User: The target is an MD-2-related lipid-recognition domain-containing protein from Blattoidea.

Its sequence: MKSHTMEHVLFFAVMWAFVFPNAFSVPIEDCGSKVGSFTNVAISSCKGTDPVCILRKKSNVTLDILFTTNVTDNSVKAEVHGIIQGLPIPWPVQNPNACQSSGLTCPLEPGNKYHYTATFRILQSYPTMHLQVKWELKNENGDDIVCALIPVKIK

The starting 65-residue minibinder: QNEQEEENEEEFIKQLKEKLKQMIEVIKIIKKQGGKFSKKNIIKIIKFFIARLYDMFYEYYKKNQ

Predicted structure:
């Protein structure tokens, strides 16, 4: 009977989750970061205990991504889609050029930690629904430095 | 002045064509999948596209006031 060992491992895992509240943040999925990786994604309207980020209509929402790159990236473009039942629907952002006014100074180099920030508007005319926001940061070669899937609800 | 207006209009129409093409491709996928998409979710997808087109027209109109 392996209950003692399994219980201790499970107990420590649960206790670590309670001691590190960022472990209960919105479950962000990596959708294909190829030449980089992200360690954290935060959205201004998210509560750490919610399973989804709430995007309120008529509001502006700020997104923050902490990431690194494995290559020199001379330019960075933000590309955003709303994923509805697996279908990627383009979502235009106000500033797709991440080298300007996003907290980044291009070129990006390996070994550095970067903090990307962006604001996007939630239109009154958007339907109330659950979807995933696919947020990509692409370099000049079209390679994903970051690909994050963020579960959200528009309301 | 007339050249700038023509460039703005040409770019707007290019973006409009791209968004309409994307909408058509999404509709094709929905039709091909048969009943896998609920009627309610199909309506939401269409509303999302329409909201995006409305915003694009509004921003174009505002820019060219």
């Amino acid at each position: 009977m392996k209950s003692h060992t399994m219980e201790h491992v499970l107990f420590f895992a649960v206790m670590w989750a309670f001691v590190f509240p960022n472990a209960f943040s919105v479950p962000i999925e990596d959708c294909g970061s190829k030449v980089g990786s992200f360690t954290n994604v935060a959205i201004s309207s998210c509560k750490g205990t919610d399973p989804v980020c709430i995007l309120r209509k008529k509001s502006n929402v700020t997104l923050d991504i902490l990431f690194t790159t494995n290559v020199t990236d001379n330019s960075v473009k933000a590309e955003v889609h709303g994923i509805i039942q697996g279908l990627p629907i383009p979502w235009p952002v106000q500033n797709p050029n991440a080298c300007q006014s996003s907290g980044l100074t291009c070129p990006l180099e390996p070994g550095n930690k970067y903090h990307y920030t962006a604001t996007f508007r939630i239109l009154q005319s958007y339907p109330t629904m659950h979807l995933q926001v696919k947020w990509e940061l692409k370099n000049e070669n079209g390679d994903d430095i970051v690909c994050a899937l963020i579960p959200v609800k528009i309301k | 002045q007339n050249e700038q207006e023509e460039e703005n209009e040409e770019e707007f129409i290019k973006q409009l064509k791209e968004k309409l093409k994307q909408m058509i491709e999404v509709i094709k996928i929905i039709k091909k999948q048969g009943g896998k998409f609920s009627k309610k979710n199909i309506i939401k997808i269409i509303k999302f596209f329409i909201a995006r087109l409305y915003d694009m027209f509004y921003e174009y109109y505002k820019k060219n006031q």

What is the site like?

Advisor: It spans the target's strands and loops from H81 to P92 and R121 to L131, plus I154. All structures and outcomes here are computed, with no experimental backing. Each step makes swaps in the template, the best binder so far, beginning with a design that has no reliable predicted placement on the target.

User: Does the binder bind better with K44->R and F48->E?

Advisor: No, it is predicted to bind worse, so the template stays. Both swaps lie in helix 2, but neither design docks convincingly, leaving no contacts to explain the drop.

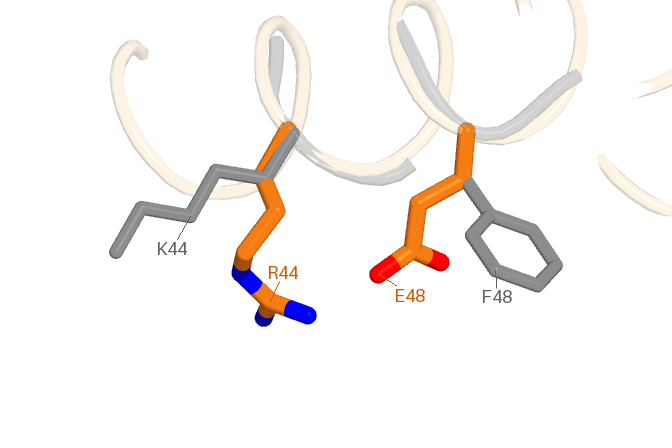
K44->R and F48->E, with the old binder overlaid on the new pose, old side chains gray and new ones orange; target residues, blue elsewhere, are too distant to draw. Throughout, dashed lines are the polar contacts of just the one model drawn; the description keeps to bonds found in a majority of the models.

User: If the template acquires A51->R, which way does binding move?

Advisor: Downward, the prediction says, so alanine stays. A small helix 2 side chain becomes long and charged, but without a dependable pose the cause is unclear.

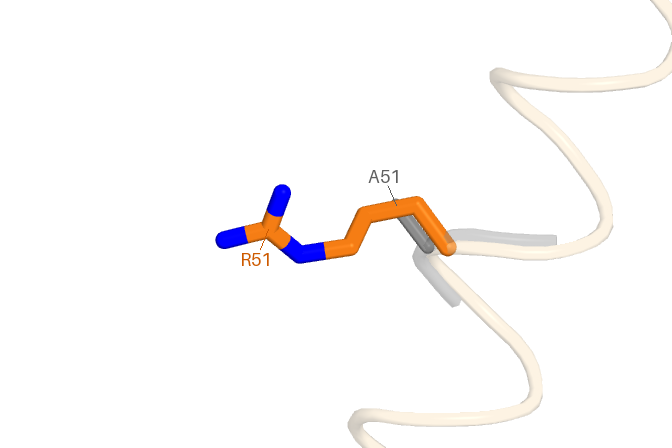
A51->R, with the old binder overlaid on the new pose and no target residue near enough to draw.

User: Predict the effect of N41->Q and K44->I on complex formation.

Advisor: It is predicted to be about the same. These helix 2 swaps leave the placement unresolved, and neither is kept.

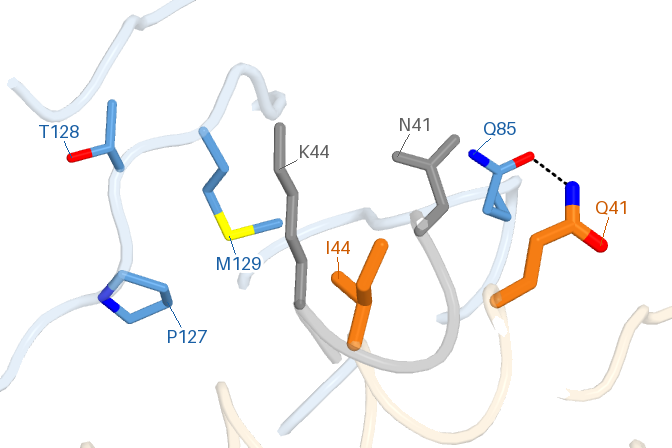
N41->Q and K44->I beside target Q85, P127, T128 and M129.

User: How does Q22->E affect the bound state?

Advisor: The modelled bound state is stabilised, and this becomes the template. The binder now has a credible pose, with E22 in helix 1 hydrogen-bonding to target H81 and resting against target P90. A carboxylate plausibly partners that histidine better than a neutral amide does.

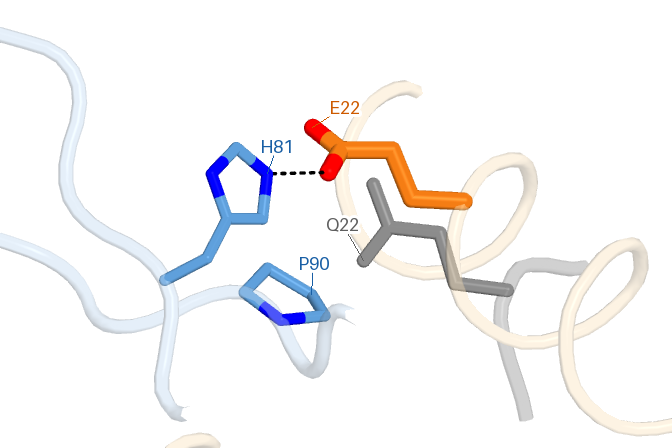
Q22->E beside target H81 and P90.

User: Will the target be bound less tightly after I29->R and F37->K?

Advisor: Yes, far less tightly by prediction, so both are dropped. Binder I29 in helix 1 and F37 in the loop both cover target L87, and F37 also meets target Q85. The variant has no reliable pose, perhaps because charged side chains make poor cover for leucine.

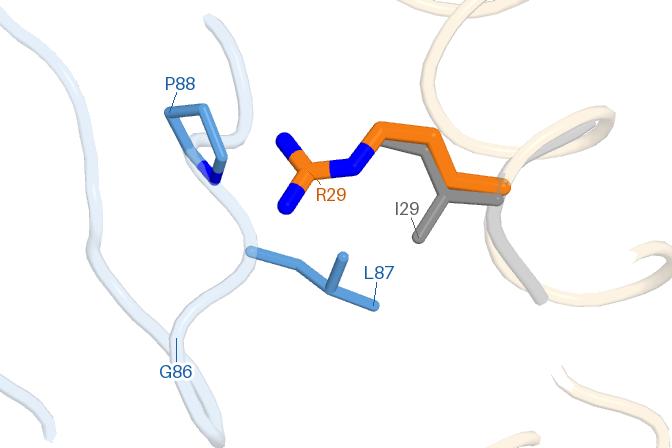
I29->R beside target G86, L87 and P88.

User: Is binding better with M23->N and E59->Q?

Advisor: No, predicted binding is worse, and the template stands. M23 in helix 1 lies against target I89, while E59 in helix 2 forms a salt bridge with target R121. Docking becomes uncertain after the swaps, which could reflect losing the nonpolar contact, the charge or both.

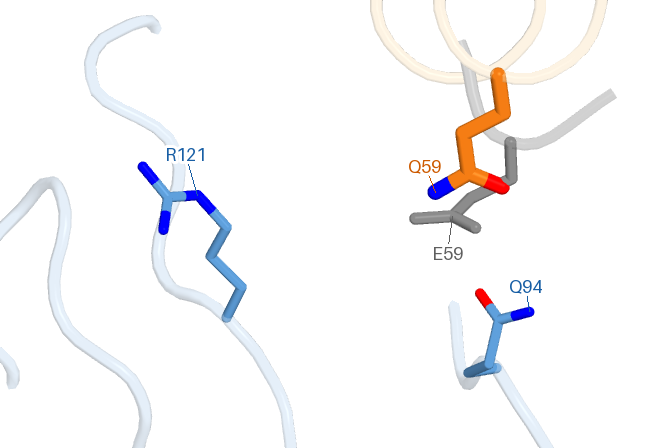
E59->Q beside target Q94 and R121.

User: Where would binding move with K19->F and Y58->Q?

Advisor: Probably nowhere; the prediction is about flat, and neither is kept. In helix 1, F19 retains lysine's contact with target P90 and adds P92, while Q58 in helix 2 loses tyrosine's contact with target R121. Packing also shifts elsewhere, so gains and losses may cancel.

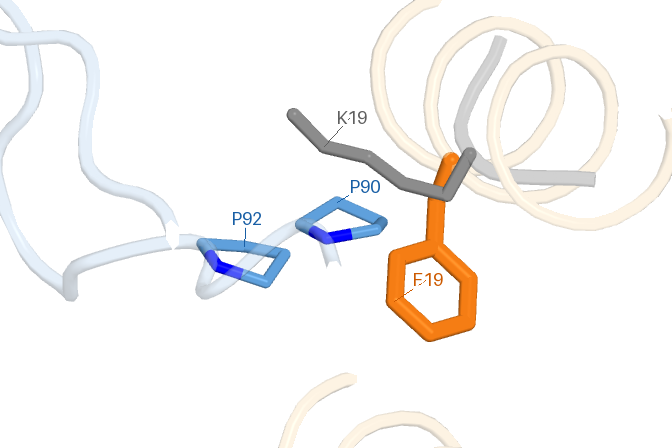
K19->F beside target P90 and P92.

User: What do K19->L and F37->Y do to complex formation?

Advisor: It is predicted to be favoured, and both join the template. L19 loses steady contact with target P90, while Y37 meets target Q85 and L87 as phenylalanine does. Elsewhere, the backbone of binder S38 gains a hydrogen bond to target Q85, and binder N41 and K44 reach target I84 and P127, respectively. These gains may outweigh the loss of binder E22's hydrogen bond and some F48 packing, but neither swap can be credited alone.

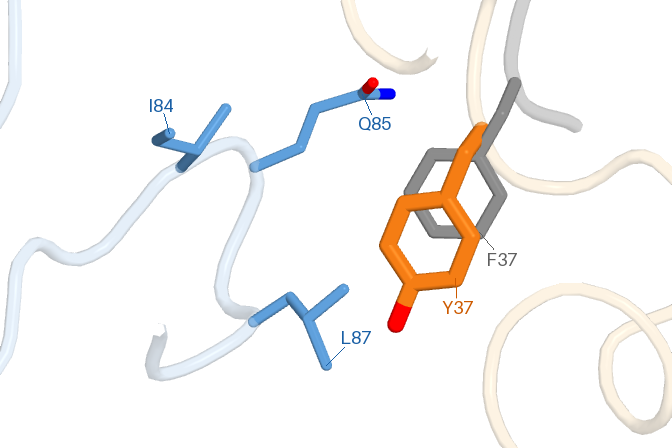
F37->Y beside target I84, Q85 and L87.

User: How would you characterise the bound state with K36->F and F49->G?

Advisor: It is greatly destabilised in the model, so neither is kept. Binder K36 in the loop only grazes target Q85, whereas F49 in helix 2 presses on target I89. No dependable pose remains, possibly because glycine removes that packing and loosens the helix.

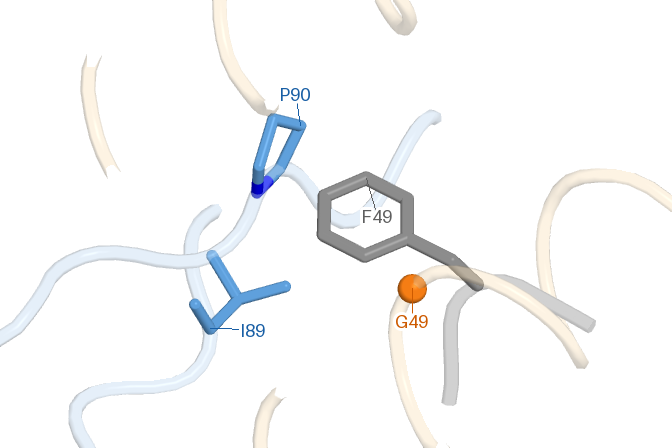
F49->G beside target I89 and P90.

User: Is the target held less tightly after I45->W and F48->W?

Advisor: Yes, less tightly, as computed, and the template stays. In helix 2, W45 keeps isoleucine's contacts with target I84 and I89, adding L87 and a hydrogen bond to the P88 backbone. W48 extends beyond phenylalanine's contacts to target I84, M129, L131 and I154. However, binder I29 leaves target L87 and binder S38 loses its hydrogen bond, suggesting that the extra bulk disturbs the neighbouring fit.

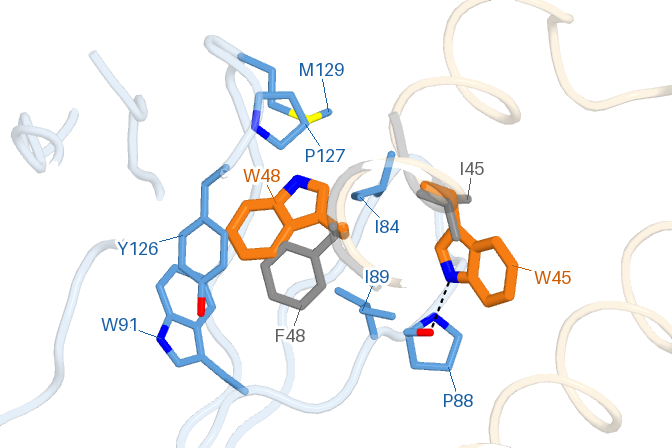
I45->W and F48->W among target I84, P88, I89, W91, Y126, P127 and M129.

User: Does the binder do better with K47->T and R52->H?

Advisor: Yes, predicted binding is far better, and both helix 2 swaps are carried forward. T47 touches target P127 as lysine does. H52 preserves arginine's hydrogen bond to the target P90 backbone and its contact with P92, while adding packing against target W91 and Y126 and a hydrogen bond to Y126. Binder L19 and F49 also gain contacts with target prolines. The compact polar ring seems to suit these aromatic neighbours, though T47 may contribute.

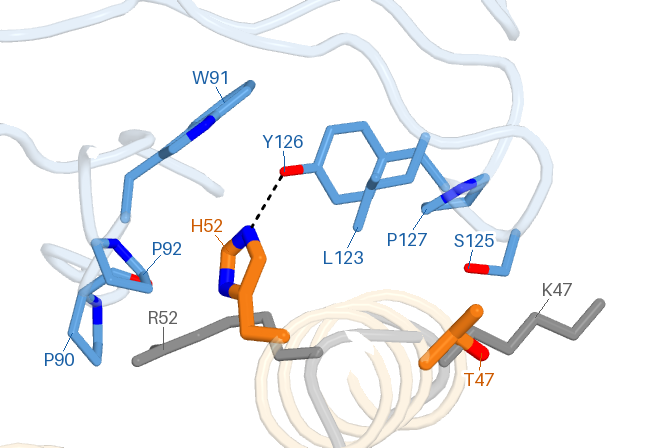
K47->T and R52->H near target P90, W91, P92, Y126 and P127.

User: Suppose the template acquires F48->M and F49->V. Which way does binding go?

Advisor: Downward in the prediction, so both are dropped. F48 spans target I84, W91, Y126, P127, M129, L131 and I154, whereas M48 retains only W91 and Y126. V49 merely brushes target I89, where F49 covers I89 and P90. The smaller side chains probably underfill this hydrophobic surface.

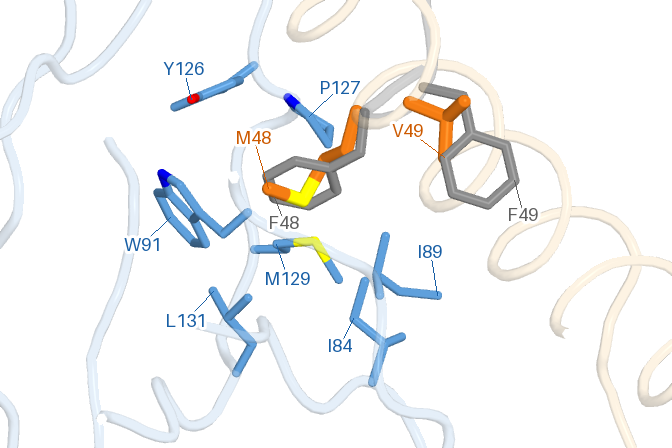
F48->M and F49->V among target I84, I89, W91, Y126, P127, M129 and L131.

User: Predict how Y37->K and K44->L affect complex formation.

Advisor: It is predicted to be strongly disfavoured, so the template holds. K37 gives up tyrosine's packing against target L87 and scarcely reaches Q85, while L44 keeps lysine's contacts with target P127 and M129. That points toward the lost ring, although the swap is not isolated.

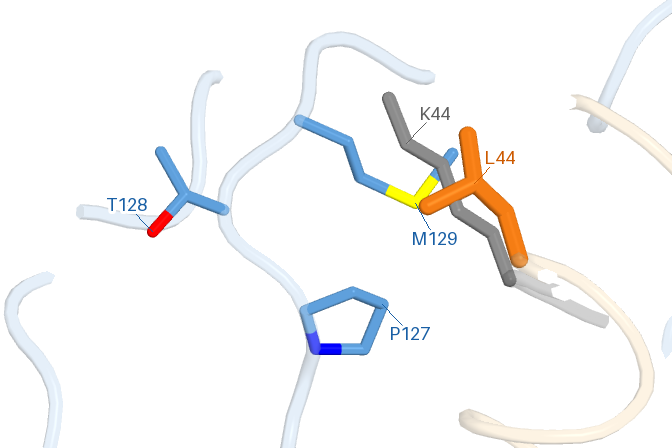
K44->L beside target P127, T128 and M129.

User: What is the impact of L19->E and F48->W on the bound state?

Advisor: The computed bound state is destabilised, and neither is kept. L19 lies against target P90 and P92, but E19 only skims P92. W48 gains a hydrogen bond to the target P90 backbone, while binder H52 loses its own, along with its contact with target W91. Tryptophan may be crowding histidine out, and glutamate may suit the prolines poorly.

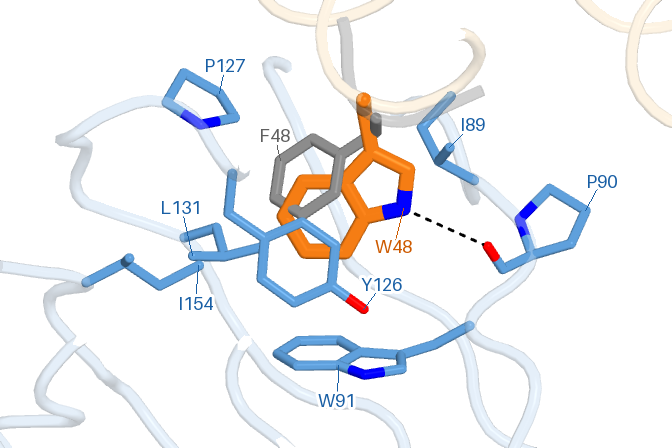
F48->W among target I89, P90, W91, Y126, P127, L131 and I154.

User: Will binding be less tight after N41->R and D55->A?

Advisor: Yes, it is expected to be far less tight, so the template stays. R41 keeps asparagine's hydrogen bond to target Q85 but loses I84. In helix 2, D55 forms a salt bridge with target R121 and contacts L123, whereas A55 just grazes L123. Losing that charge pair is a plausible cause.

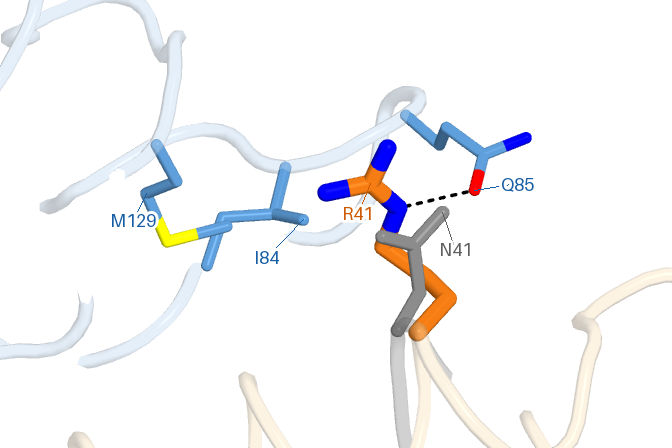
N41->R beside target I84, Q85 and M129.

User: Does binding improve with E22->Q and I45->T?

Advisor: No, it is predicted to be far worse, and both are discarded. Q22 still touches target P90 but loses the hydrogen bond to H81, consistent with the earlier benefit of glutamate. T45 keeps target I89 but loses I84, which may add to the cost.

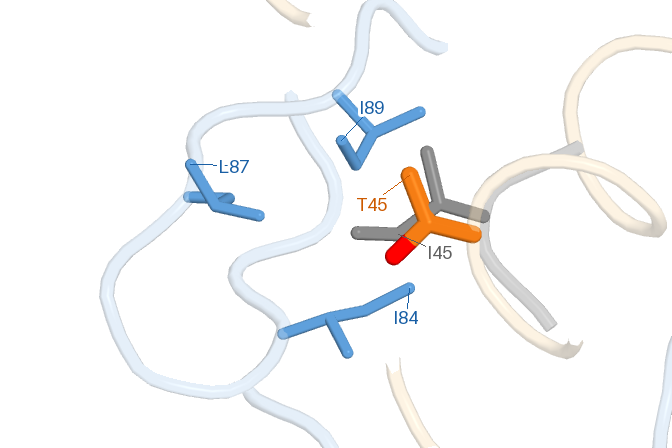
I45->T beside target I84, L87 and I89.

User: Which direction would binding take with N41->I and F49->M?

Advisor: Upward, according to the prediction, and both are kept. I41 rests on target Q85 without asparagine's hydrogen bond or I84 contact, and M49 keeps target I89 but loses P90. Binder K44 gains a hydrogen bond to the target T128 backbone, but that also appears in variants that fare worse, so the contacts do not readily explain the gain.

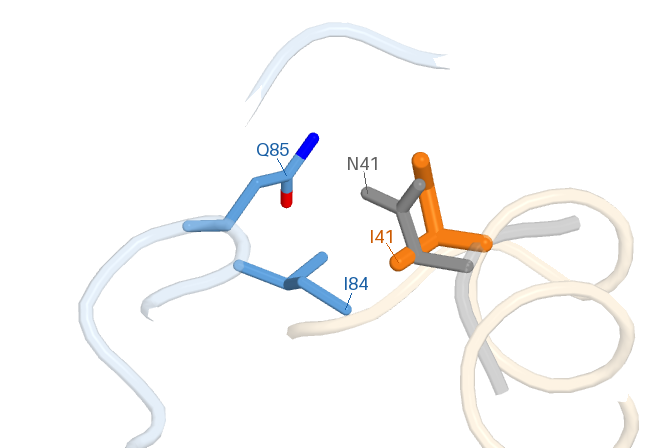
N41->I beside target I84 and Q85.

User: Which design is best overall?

Advisor: The one carrying K19->L, Q22->E, F37->Y, N41->I, K47->T, F49->M and R52->H. Its interface is confidently modelled, and it is predicted to bind far better than the start.

Its sequence: QNEQEEENEEEFIKQLKELLKEMIEVIKIIKKQGGKYSKKIIIKIITFMIAHLYDMFYEYYKKNQ

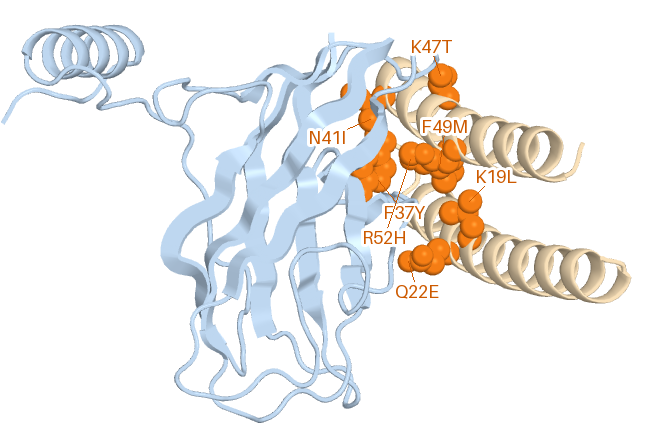
The final complex, with the target pale blue, the binder pale orange and side chains that differ from the start as orange spheres.

User: What does this target want from a binder?

Advisor: The predictions favour hydrophobic cover for target I84, L87 and I89, supplied by binder V26, I29, I30, I45, M49 and an aromatic residue at 37. They also favour binder F48 against target W91, Y126 and P127, and binder L19 over target P90 and P92.

The preferred polar anchors are binder E22 for target H81, binder H52 for target Y126 and the P90 backbone, and binder D55 for target R121. Only E22's benefit is isolated; the rest is inferred from contacts and paired swaps.

The predictions argue against charge at binder positions 29 and 37, glycine or valine at 49, and tryptophan at 45 or 48, where extra contacts appear to come at the expense of neighbouring ones.